# Fitting a nanobody to a NifU family protein

The surface this nanobody covers on its target, a bacterial NifU family protein, consists mostly of two helical stretches, with a loop near the N-terminus alongside. It mixes hydrophobic side chains with several arginines, an aspartate and a histidine.

Target sequence: MAGYKGPLVKPEVKALDAGEVQGVDRELIAKVLEVLDRDVRPGLKRDGGDIQVLAVEEGVVKVKMAGACFGCGAQKRTVEDGIKNHLMRLIPEIKGVEDHTLNIPA

Starting nanobody: QVQLQESGGGTVQPGGSLKLSCSAAPEYSYSLDAMGWFRQAPGQEREFVAGILLLFGTPYYADSVKGRFTISRDNAMNAVYLQMNSVKAEDTAVYYCAASDYPPYYWSEDDFNYWGQGTQVTVSS

The two are predicted to dock like this:
């Protein structure tokens, strides 16, 4: 059964796979992935980067940043804070974003 | 509080090119989330043309301009540009720069808080 896509146009990027994301609230996971696919990932991919979602648990989105986008213009911390603020403003249930890009989780 | 200044309007031949610019005045204040362009021809409603998320660079285009117009940004200058290529008579309008301090959901007039005064673009033979 096809899911509802809402009034927004299709994302320019290949949609992230919710099946690879840990968390019990599957509807919230879908909202997070939709916002990232629509608003964040097209820009990141144009700059040589991307983002993966590892988990959405207790309102916290755990992510991994990929690619070389941090060497071109935006500092990594600024991009991470921007993603956090973007998600929190559009999805009230989101409380934060954690970056797990390093090999050893913090 | 945000003051928007458009420039670059004028007359251009069909098939030609024109570049519009819009900058937000430097005020110690709020970060903008998005900027974009709307246009209004006489007797028509104001319609979305193109927009961009300032941090991520993600562009959005109305179907009528896809492939012909390109929006870009310069965050150091709080500025956006609309490169108009292959212009048509139907592109004749007053073009308004718009900005939002909140992420646009629909990219409609209601998503934008701040507006410029407009710049006329006229496409004529």
């Amino acid at each position: 059964m096809a899911g509802y896509k809402g009034p927004l146009v299709k994302p320019e990027v290949k949609a992230l796979d919710a099946g690879e994301v840990q968390g019990v609230d599957r509807e919230l996971i879908a909202k997070v992935l939709e916002v990232l696919d629509r608003d964040v990932r097209p820009g990141l991919k144009r700059d040589g980067g991307d983002i993966q979602v590892l988990a959405v648990e207790e309102g916290v989105v755990k992510v991994k940043m990929a690619g070389a986008c941090f060497g071109c213009g935006a500092q990594k911390r600024t991009v991470e804070d921007g993603i956090k603020n973007h998600l929190m403003r559009l999805i009230p249930e989101i409380k934060g974003v954690e970056d797990h890009t390093l090999n050893i989780p913090a | 509080q945000v003051q928007l200044q458009e420039s670059g309007g004028g007359t251009v031949q069909p098939g030609g090119s024109l570049k519009l610019s819009c900058s937000a005045a430097p005020e110690y204040s709020y970060s903008l989330d998005a900027m974009g362009w709307f246009r209004q021809a006489p007797g028509q409603e104001r319609e979305f043309v193109a927009g961009i998320l300032l941090l991520f660079g993600t562009p959005y285009y109305a179907d009528s301009v896809k492939g012909r117009f390109t929006i870009s940004r310069d965050n150091a200058m709080n500025a956006v540009y609309l490169q108009m290529n292959s212009v048509k008579a139907e592109d004749t309008a007053v073009y308004y720069c718009a900005a939002s301090d909140y992420p646009p959901y629909y990219w409609s007039e209601d998503d934008f808080n701040y507006w410029g005064q407009g710049t006329q673009v006229t496409v004529s033979s």

Nothing here is measured in a lab: structures and outcomes alike are computed predictions. Each variant is made from, and compared with, the best design so far, called the template. Residues are numbered sequentially along each chain, without an antibody numbering scheme.

## L55F and S108V

Following L55F and S108V, the nanobody is predicted to bind more tightly. In CDR2, Leu55 rests against target Gly82, while phenylalanine also reaches Thr78 and Val79. Glycine leaves room on a helix surface, which may suit a flat ring.

Position 108 in CDR3 has no lasting contact before or after, although binder Tyr106 gains one with target Tyr4. Neither mutation is tested alone, so the credit cannot be divided. Both enter the template.

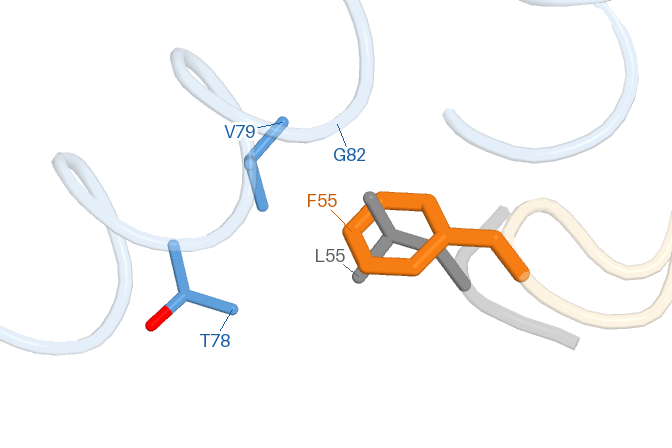
L55F beside target Thr78, Val79 and Gly82, with the old side chain gray, the new one orange and the target's residues blue. Throughout, dashed lines are the polar contacts of just the one model drawn; the text goes by what most predictions agree on, which may be fewer bonds.

## P103G

With P103G, predicted binding goes down. Pro103 in CDR3 nestles against target His86, Arg89 and Leu90, whereas glycine only grazes the last two. Binder Asp101 and Tyr102 also let go of Arg89, and new contacts from binder Asp33 do not compensate. Proline probably supplies both packing and stiffness, and it stays.

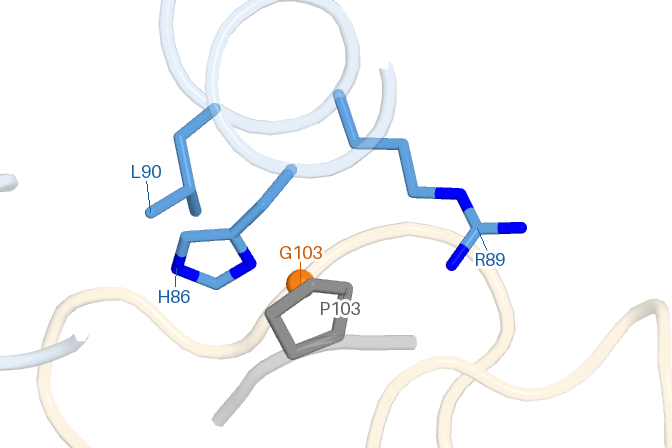
P103G with target His86, Arg89 and Leu90.

## T58Y

Given T58Y, binding is expected to be greatly diminished. Thr58 in CDR2 hydrogen-bonds to the backbone of target Asp39 and lies against Asp39 and Pro42. The variant cannot be placed reliably on the target, perhaps because tyrosine is too large for this close fit. Threonine is kept.

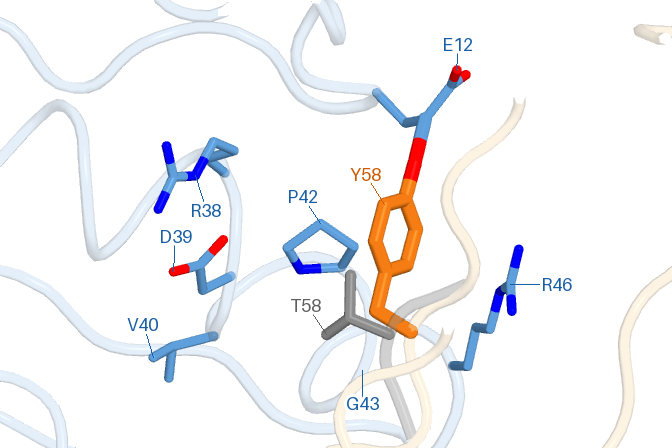
T58Y among target residues including Asp39, Pro42 and Gly43.

## F55S and Y106W

According to the prediction, F55S and Y106W make the nanobody worse at holding the target. Serine gives up the ring's contacts with target Thr78 and Val79 and hardly reaches Gly82. In CDR3, tryptophan meets target Tyr4 and Lys5, as tyrosine does. Lost packing at position 55 is the likelier cause, though the pair cannot prove it. Neither mutation is kept.

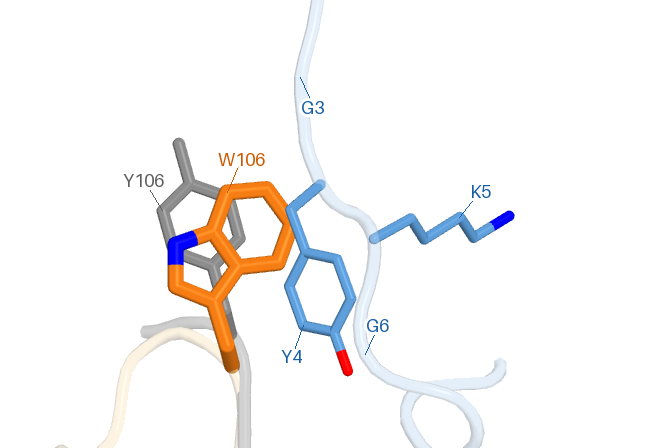
Y106W beside target Gly3, Tyr4, Lys5 and Gly6.

## P103Y

Compared with the template, the P103Y variant ranks far lower for predicted binding and is dropped. There is no dependable structure to inspect. Tyrosine may fit poorly where the compact proline meets target His86, Arg89 and Leu90, and it cannot restrain the backbone as proline does.

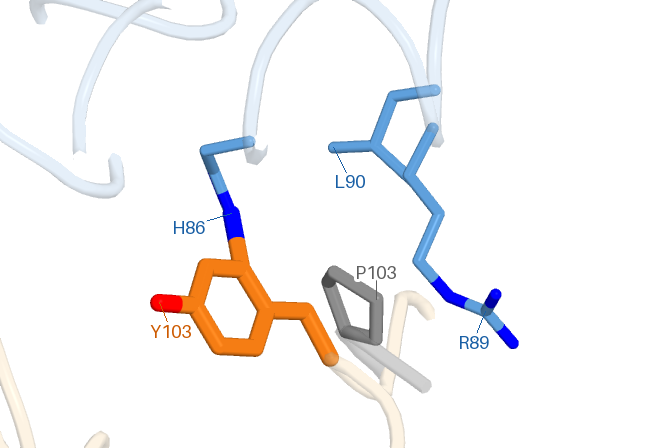
P103Y facing target His86, Arg89 and Leu90.

## F56L

The computed effect of F56L is a much looser hold. Phe56 in CDR2 sits against target Val40, Ile83 and His86, bridging the two helical stretches. With leucine, the binding arrangement becomes uncertain. Hydrophobicity alone seems insufficient without a broad ring, so phenylalanine stays.

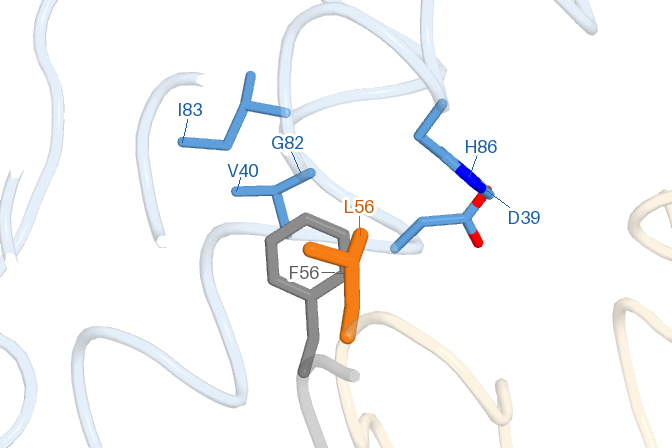
F56L with target residues including Val40, Ile83 and His86.

## L53F

Following L53F, the nanobody is predicted to bind far less tightly, and Leu53 remains. Both side chains at this CDR2 position touch target Asp39 and His86, so the contacts do not explain the loss.

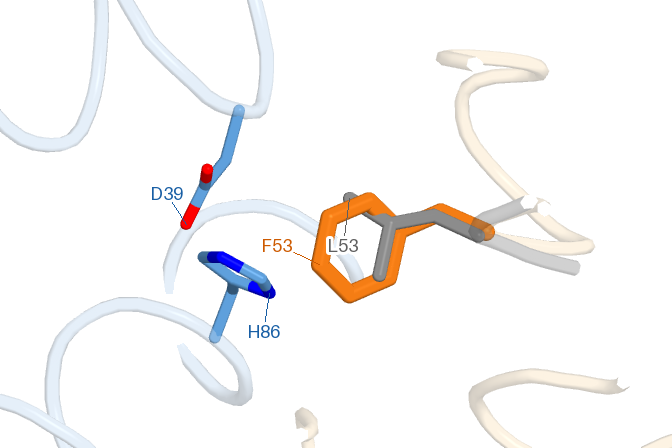
L53F next to target Asp39 and His86.

## F56Y

For F56Y, predicted binding falls steeply, and no trustworthy placement emerges. Tyrosine adds only a hydroxyl to the ring that meets target Val40, Ile83 and His86. Burying that polar group among hydrophobic side chains may be costly. The template is unchanged.

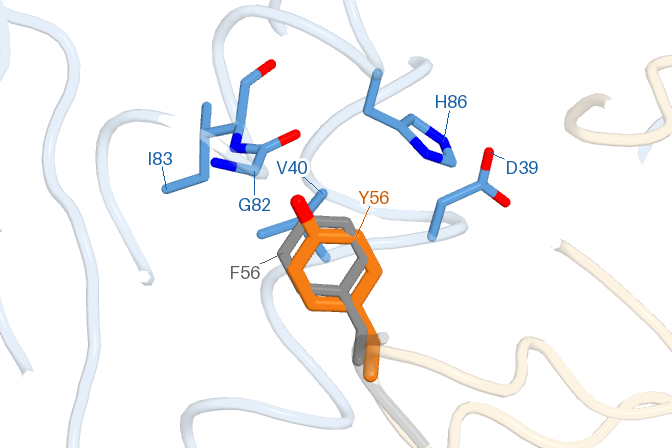
F56Y near target Val40, Gly82, Ile83 and His86.

## P103Q

Given P103Q, much weaker binding is expected, and the nanobody's position is unresolved. Flexible, polar glutamine is probably a poor substitute for proline's small ring against target His86, Arg89 and Leu90. Proline again stays.

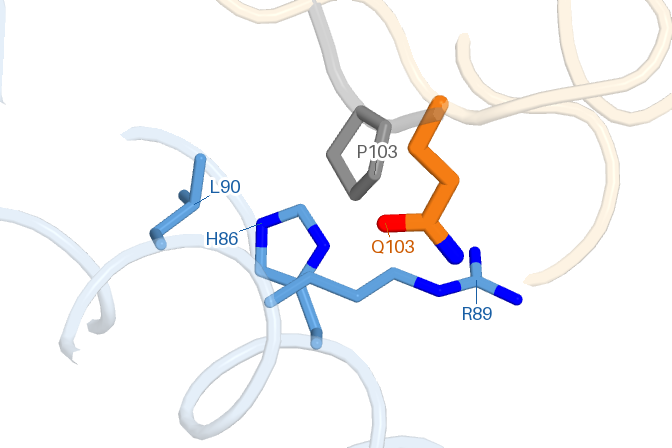
P103Q alongside target His86, Arg89 and Leu90.

## Y105K

The prediction has Y105K leaving the nanobody about as good at holding the target. This CDR3 position keeps its backbone hydrogen bond to target Arg38 but loses its packing there. Binder Trp107 gains contact with target Pro7, while binder Tyr106 leaves target Tyr4. These shifts may roughly cancel, and the mutation is not adopted.

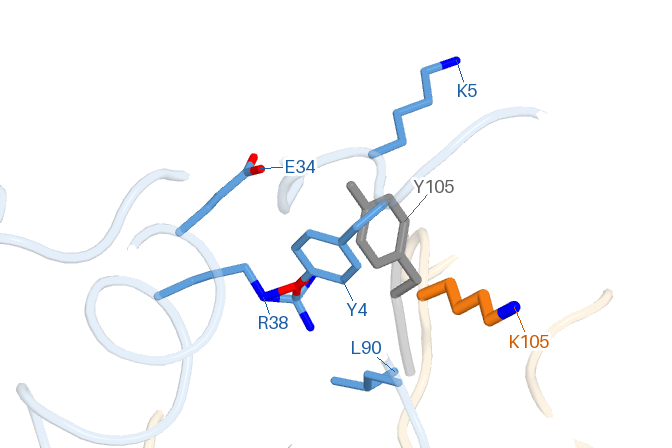
Y105K with target residues including Glu34, Arg38 and Leu90.

## F56N and D101Q

Against the template, the variant with F56N and D101Q ranks far lower for predicted binding and has no reliable placement. Small, polar asparagine seems ill suited to target Val40 and Ile83. Asp101 in CDR3 bonds to target Arg89 through its backbone, which glutamine could in principle preserve. That casts suspicion on F56N without isolating it. Both are discarded.

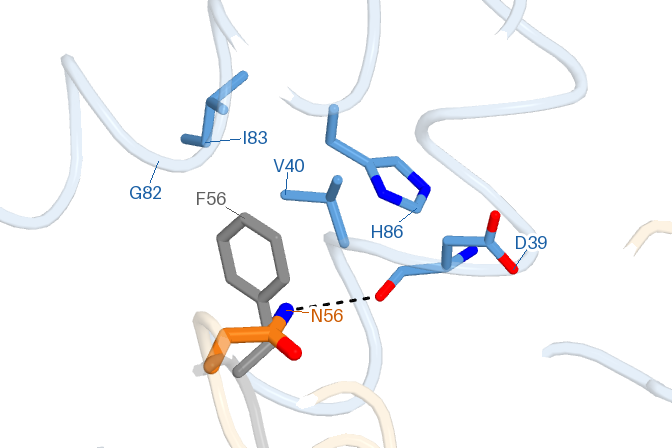
F56N amid target residues including Val40, Ile83 and His86.

## Y105R

The modelled effect of Y105R is a tighter hold. Arginine retains the backbone hydrogen bond to target Arg38, and it now lies against target Leu90 and hydrogen-bonds to that residue's backbone. Packing on Arg38 is lost, as is binder Tyr106's contact with target Tyr4.

Since lysine brings no gain, arginine's reach and hydrogen-bonding geometry probably matter more than charge alone. Y105R joins the template.

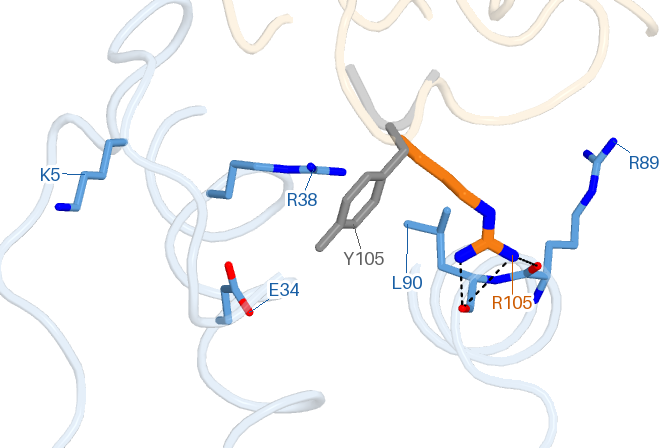
Y105R with target residues including Arg38, Arg89 and Leu90.

## P59Q

Following P59Q, tighter binding is predicted, and the mutation is carried forward. Pro59 in CDR2 leans on target Arg46, which glutamine only brushes, so the contacts do not account for the gain. Removing proline might let the neighboring backbone settle more favorably.

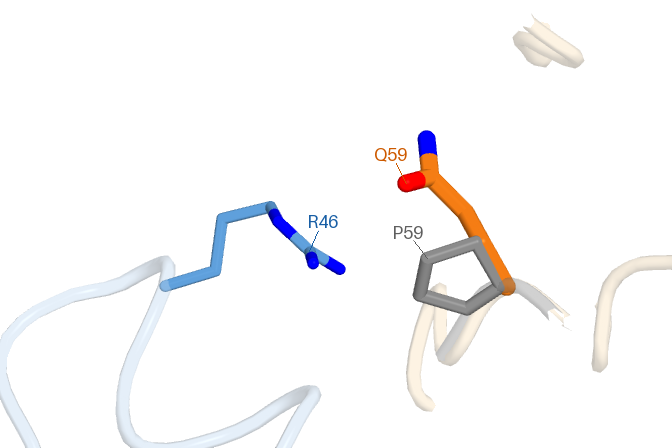
P59Q beside target Arg46.

## Y102Q

With Y102Q, predicted binding stays about level. Tyr102 in CDR3 lies along target Arg89 and hydrogen-bonds to its backbone, while glutamine bonds to its side chain instead. The trade appears even, and the template keeps tyrosine.

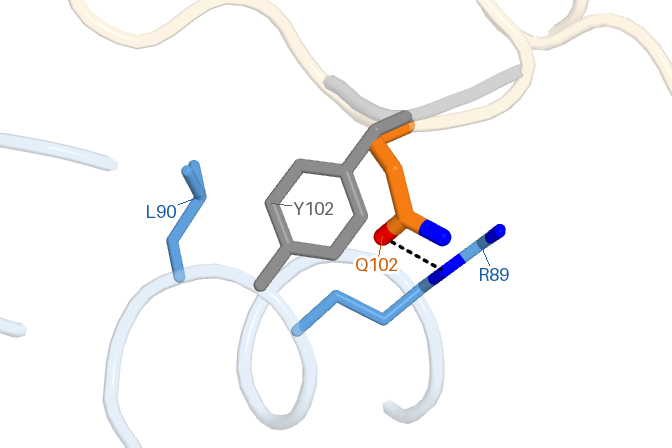
Y102Q near target Arg89 and Leu90.

## F56W

Given F56W, binding is expected to be essentially unaltered. Tryptophan keeps target Val40, Gly82 and Ile83, adds Leu44 and Val79, and loses His86. Binder Phe55 meanwhile loses its own contact with Val79. The site seems to accept a larger, mostly nonpolar ring without rewarding it, so Phe56 remains.

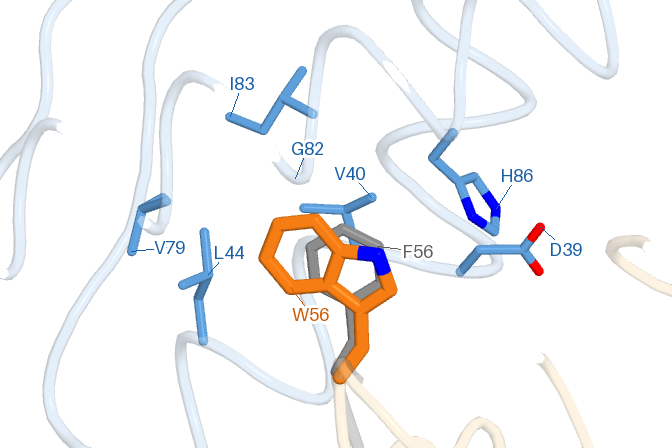
F56W among target residues including Val40, Leu44, Val79 and Ile83.

## P104G

According to the prediction, P104G makes the nanobody far worse at holding the target. Pro104 in CDR3 hydrogen-bonds through its backbone to target Arg38, while glycine makes no lasting contact. Binder Leu53 also loses target His86, and binder Arg105 its bond to target Leu90. This spread suggests that proline shapes the loop, and it is retained.

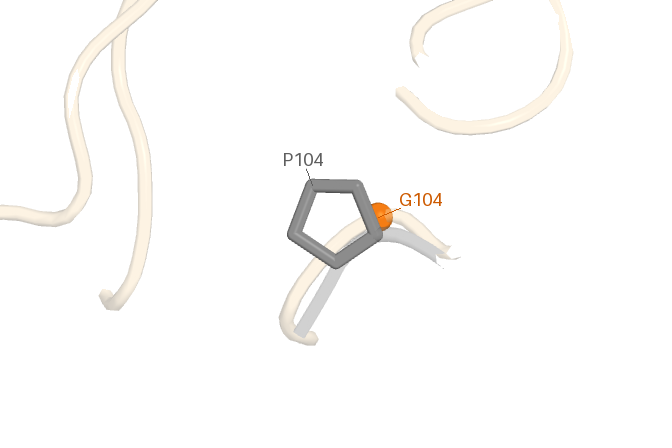
P104G, with no target residue close enough to be drawn.

## R105E

Set against the template, the R105E variant ranks lower for predicted binding. Glutamate keeps the backbone bond to target Arg38 but loses hold of Leu90. Binder Pro104 also loses its bond to Arg38, although binder Val108 picks up target Tyr4. Glutamate's shorter, acidic side chain cannot donate arginine's hydrogen bond, which plausibly contributes. Arginine stays.

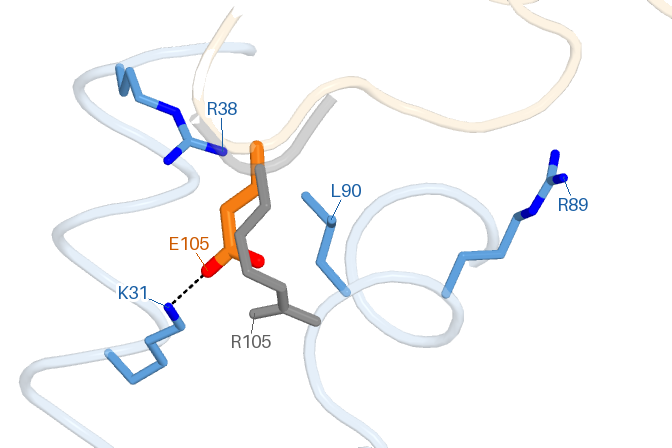
R105E with target Lys31, Arg38, Arg89 and Leu90.

## V108T

The computed hold with V108T is neither clearly tighter nor looser. Binder Val108 only skims target Lys5, and threonine finds no regular partner, suggesting a peripheral position. Binder Tyr102 loses its bond to the backbone of target Arg89 at little apparent cost. Valine is kept.

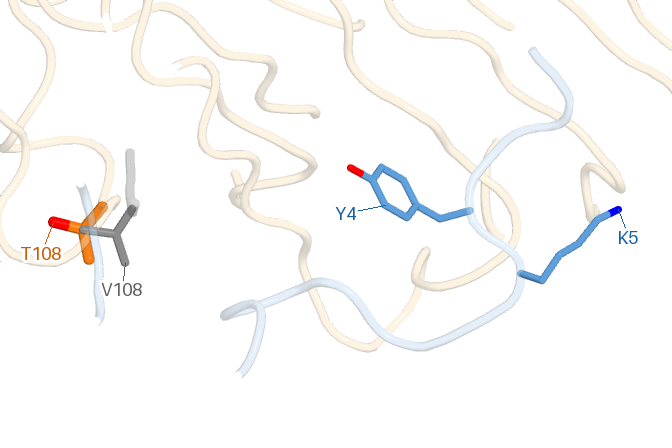
V108T near target Tyr4 and Lys5.

## F56L on the updated template

Following F56L, now with Arg105 and Gln59 in the binder, far weaker binding is again predicted, with no dependable placement. The gains elsewhere apparently cannot replace the ring's fit against target Val40, Gly82, Ile83 and His86. The mutation is dropped.

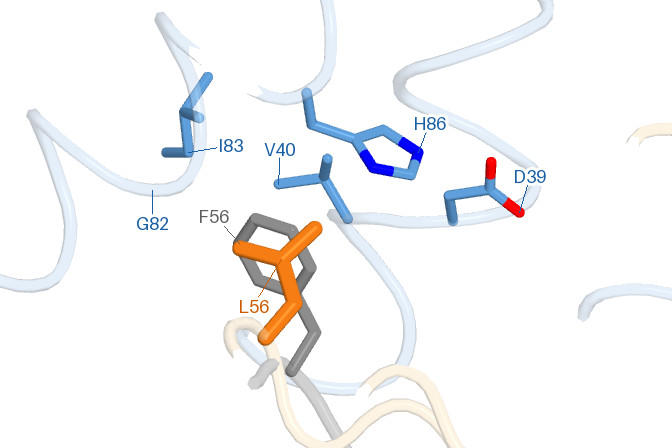
F56L beside target Val40, Gly82, Ile83 and His86.

## What this target wants from a binder

The best design carries L55F, P59Q, Y105R and S108V. Its predicted binding is far better than the starting nanobody's, and its interface is modelled with confidence.

Final nanobody: QVQLQESGGGTVQPGGSLKLSCSAAPEYSYSLDAMGWFRQAPGQEREFVAGILLFFGTQYYADSVKGRFTISRDNAMNAVYLQMNSVKAEDTAVYYCAASDYPPRYWVEDDFNYWGQGTQVTVSS

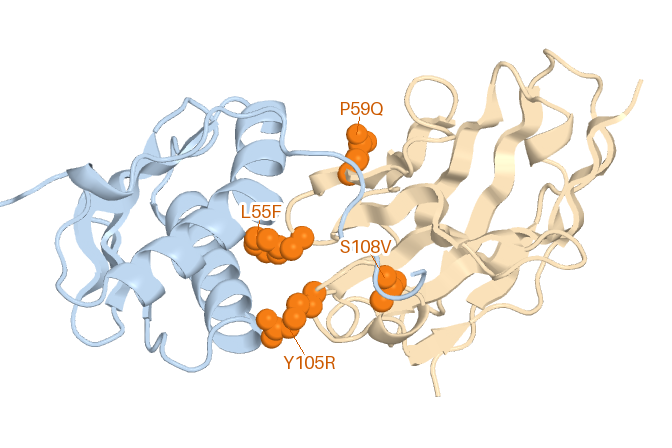
The whole final complex, with the target pale blue, the binder pale orange and side chains that differ from the start as orange spheres.

In CDR2, the predictions favor a large, mostly nonpolar aromatic at position 56, against target Val40 and Ile83. Phenylalanine or tryptophan serves, while leucine and tyrosine fare badly. They also favor leucine at 53 and threonine at 58 over bulky rings, and glutamine over proline at 59. Phenylalanine at 55 probably helps by covering target Thr78, Val79 and Gly82, though it is only changed in paired mutations.

In CDR3, they favor prolines at 103 and 104, facing target His86, Arg89, Leu90 and Arg38, and arginine at 105 to reach the backbone of Leu90. Binder positions 102 and 108 tolerate the polar replacements tried. The changes to avoid are glycine at either proline, tyrosine or glutamine at 103, and glutamate at 105.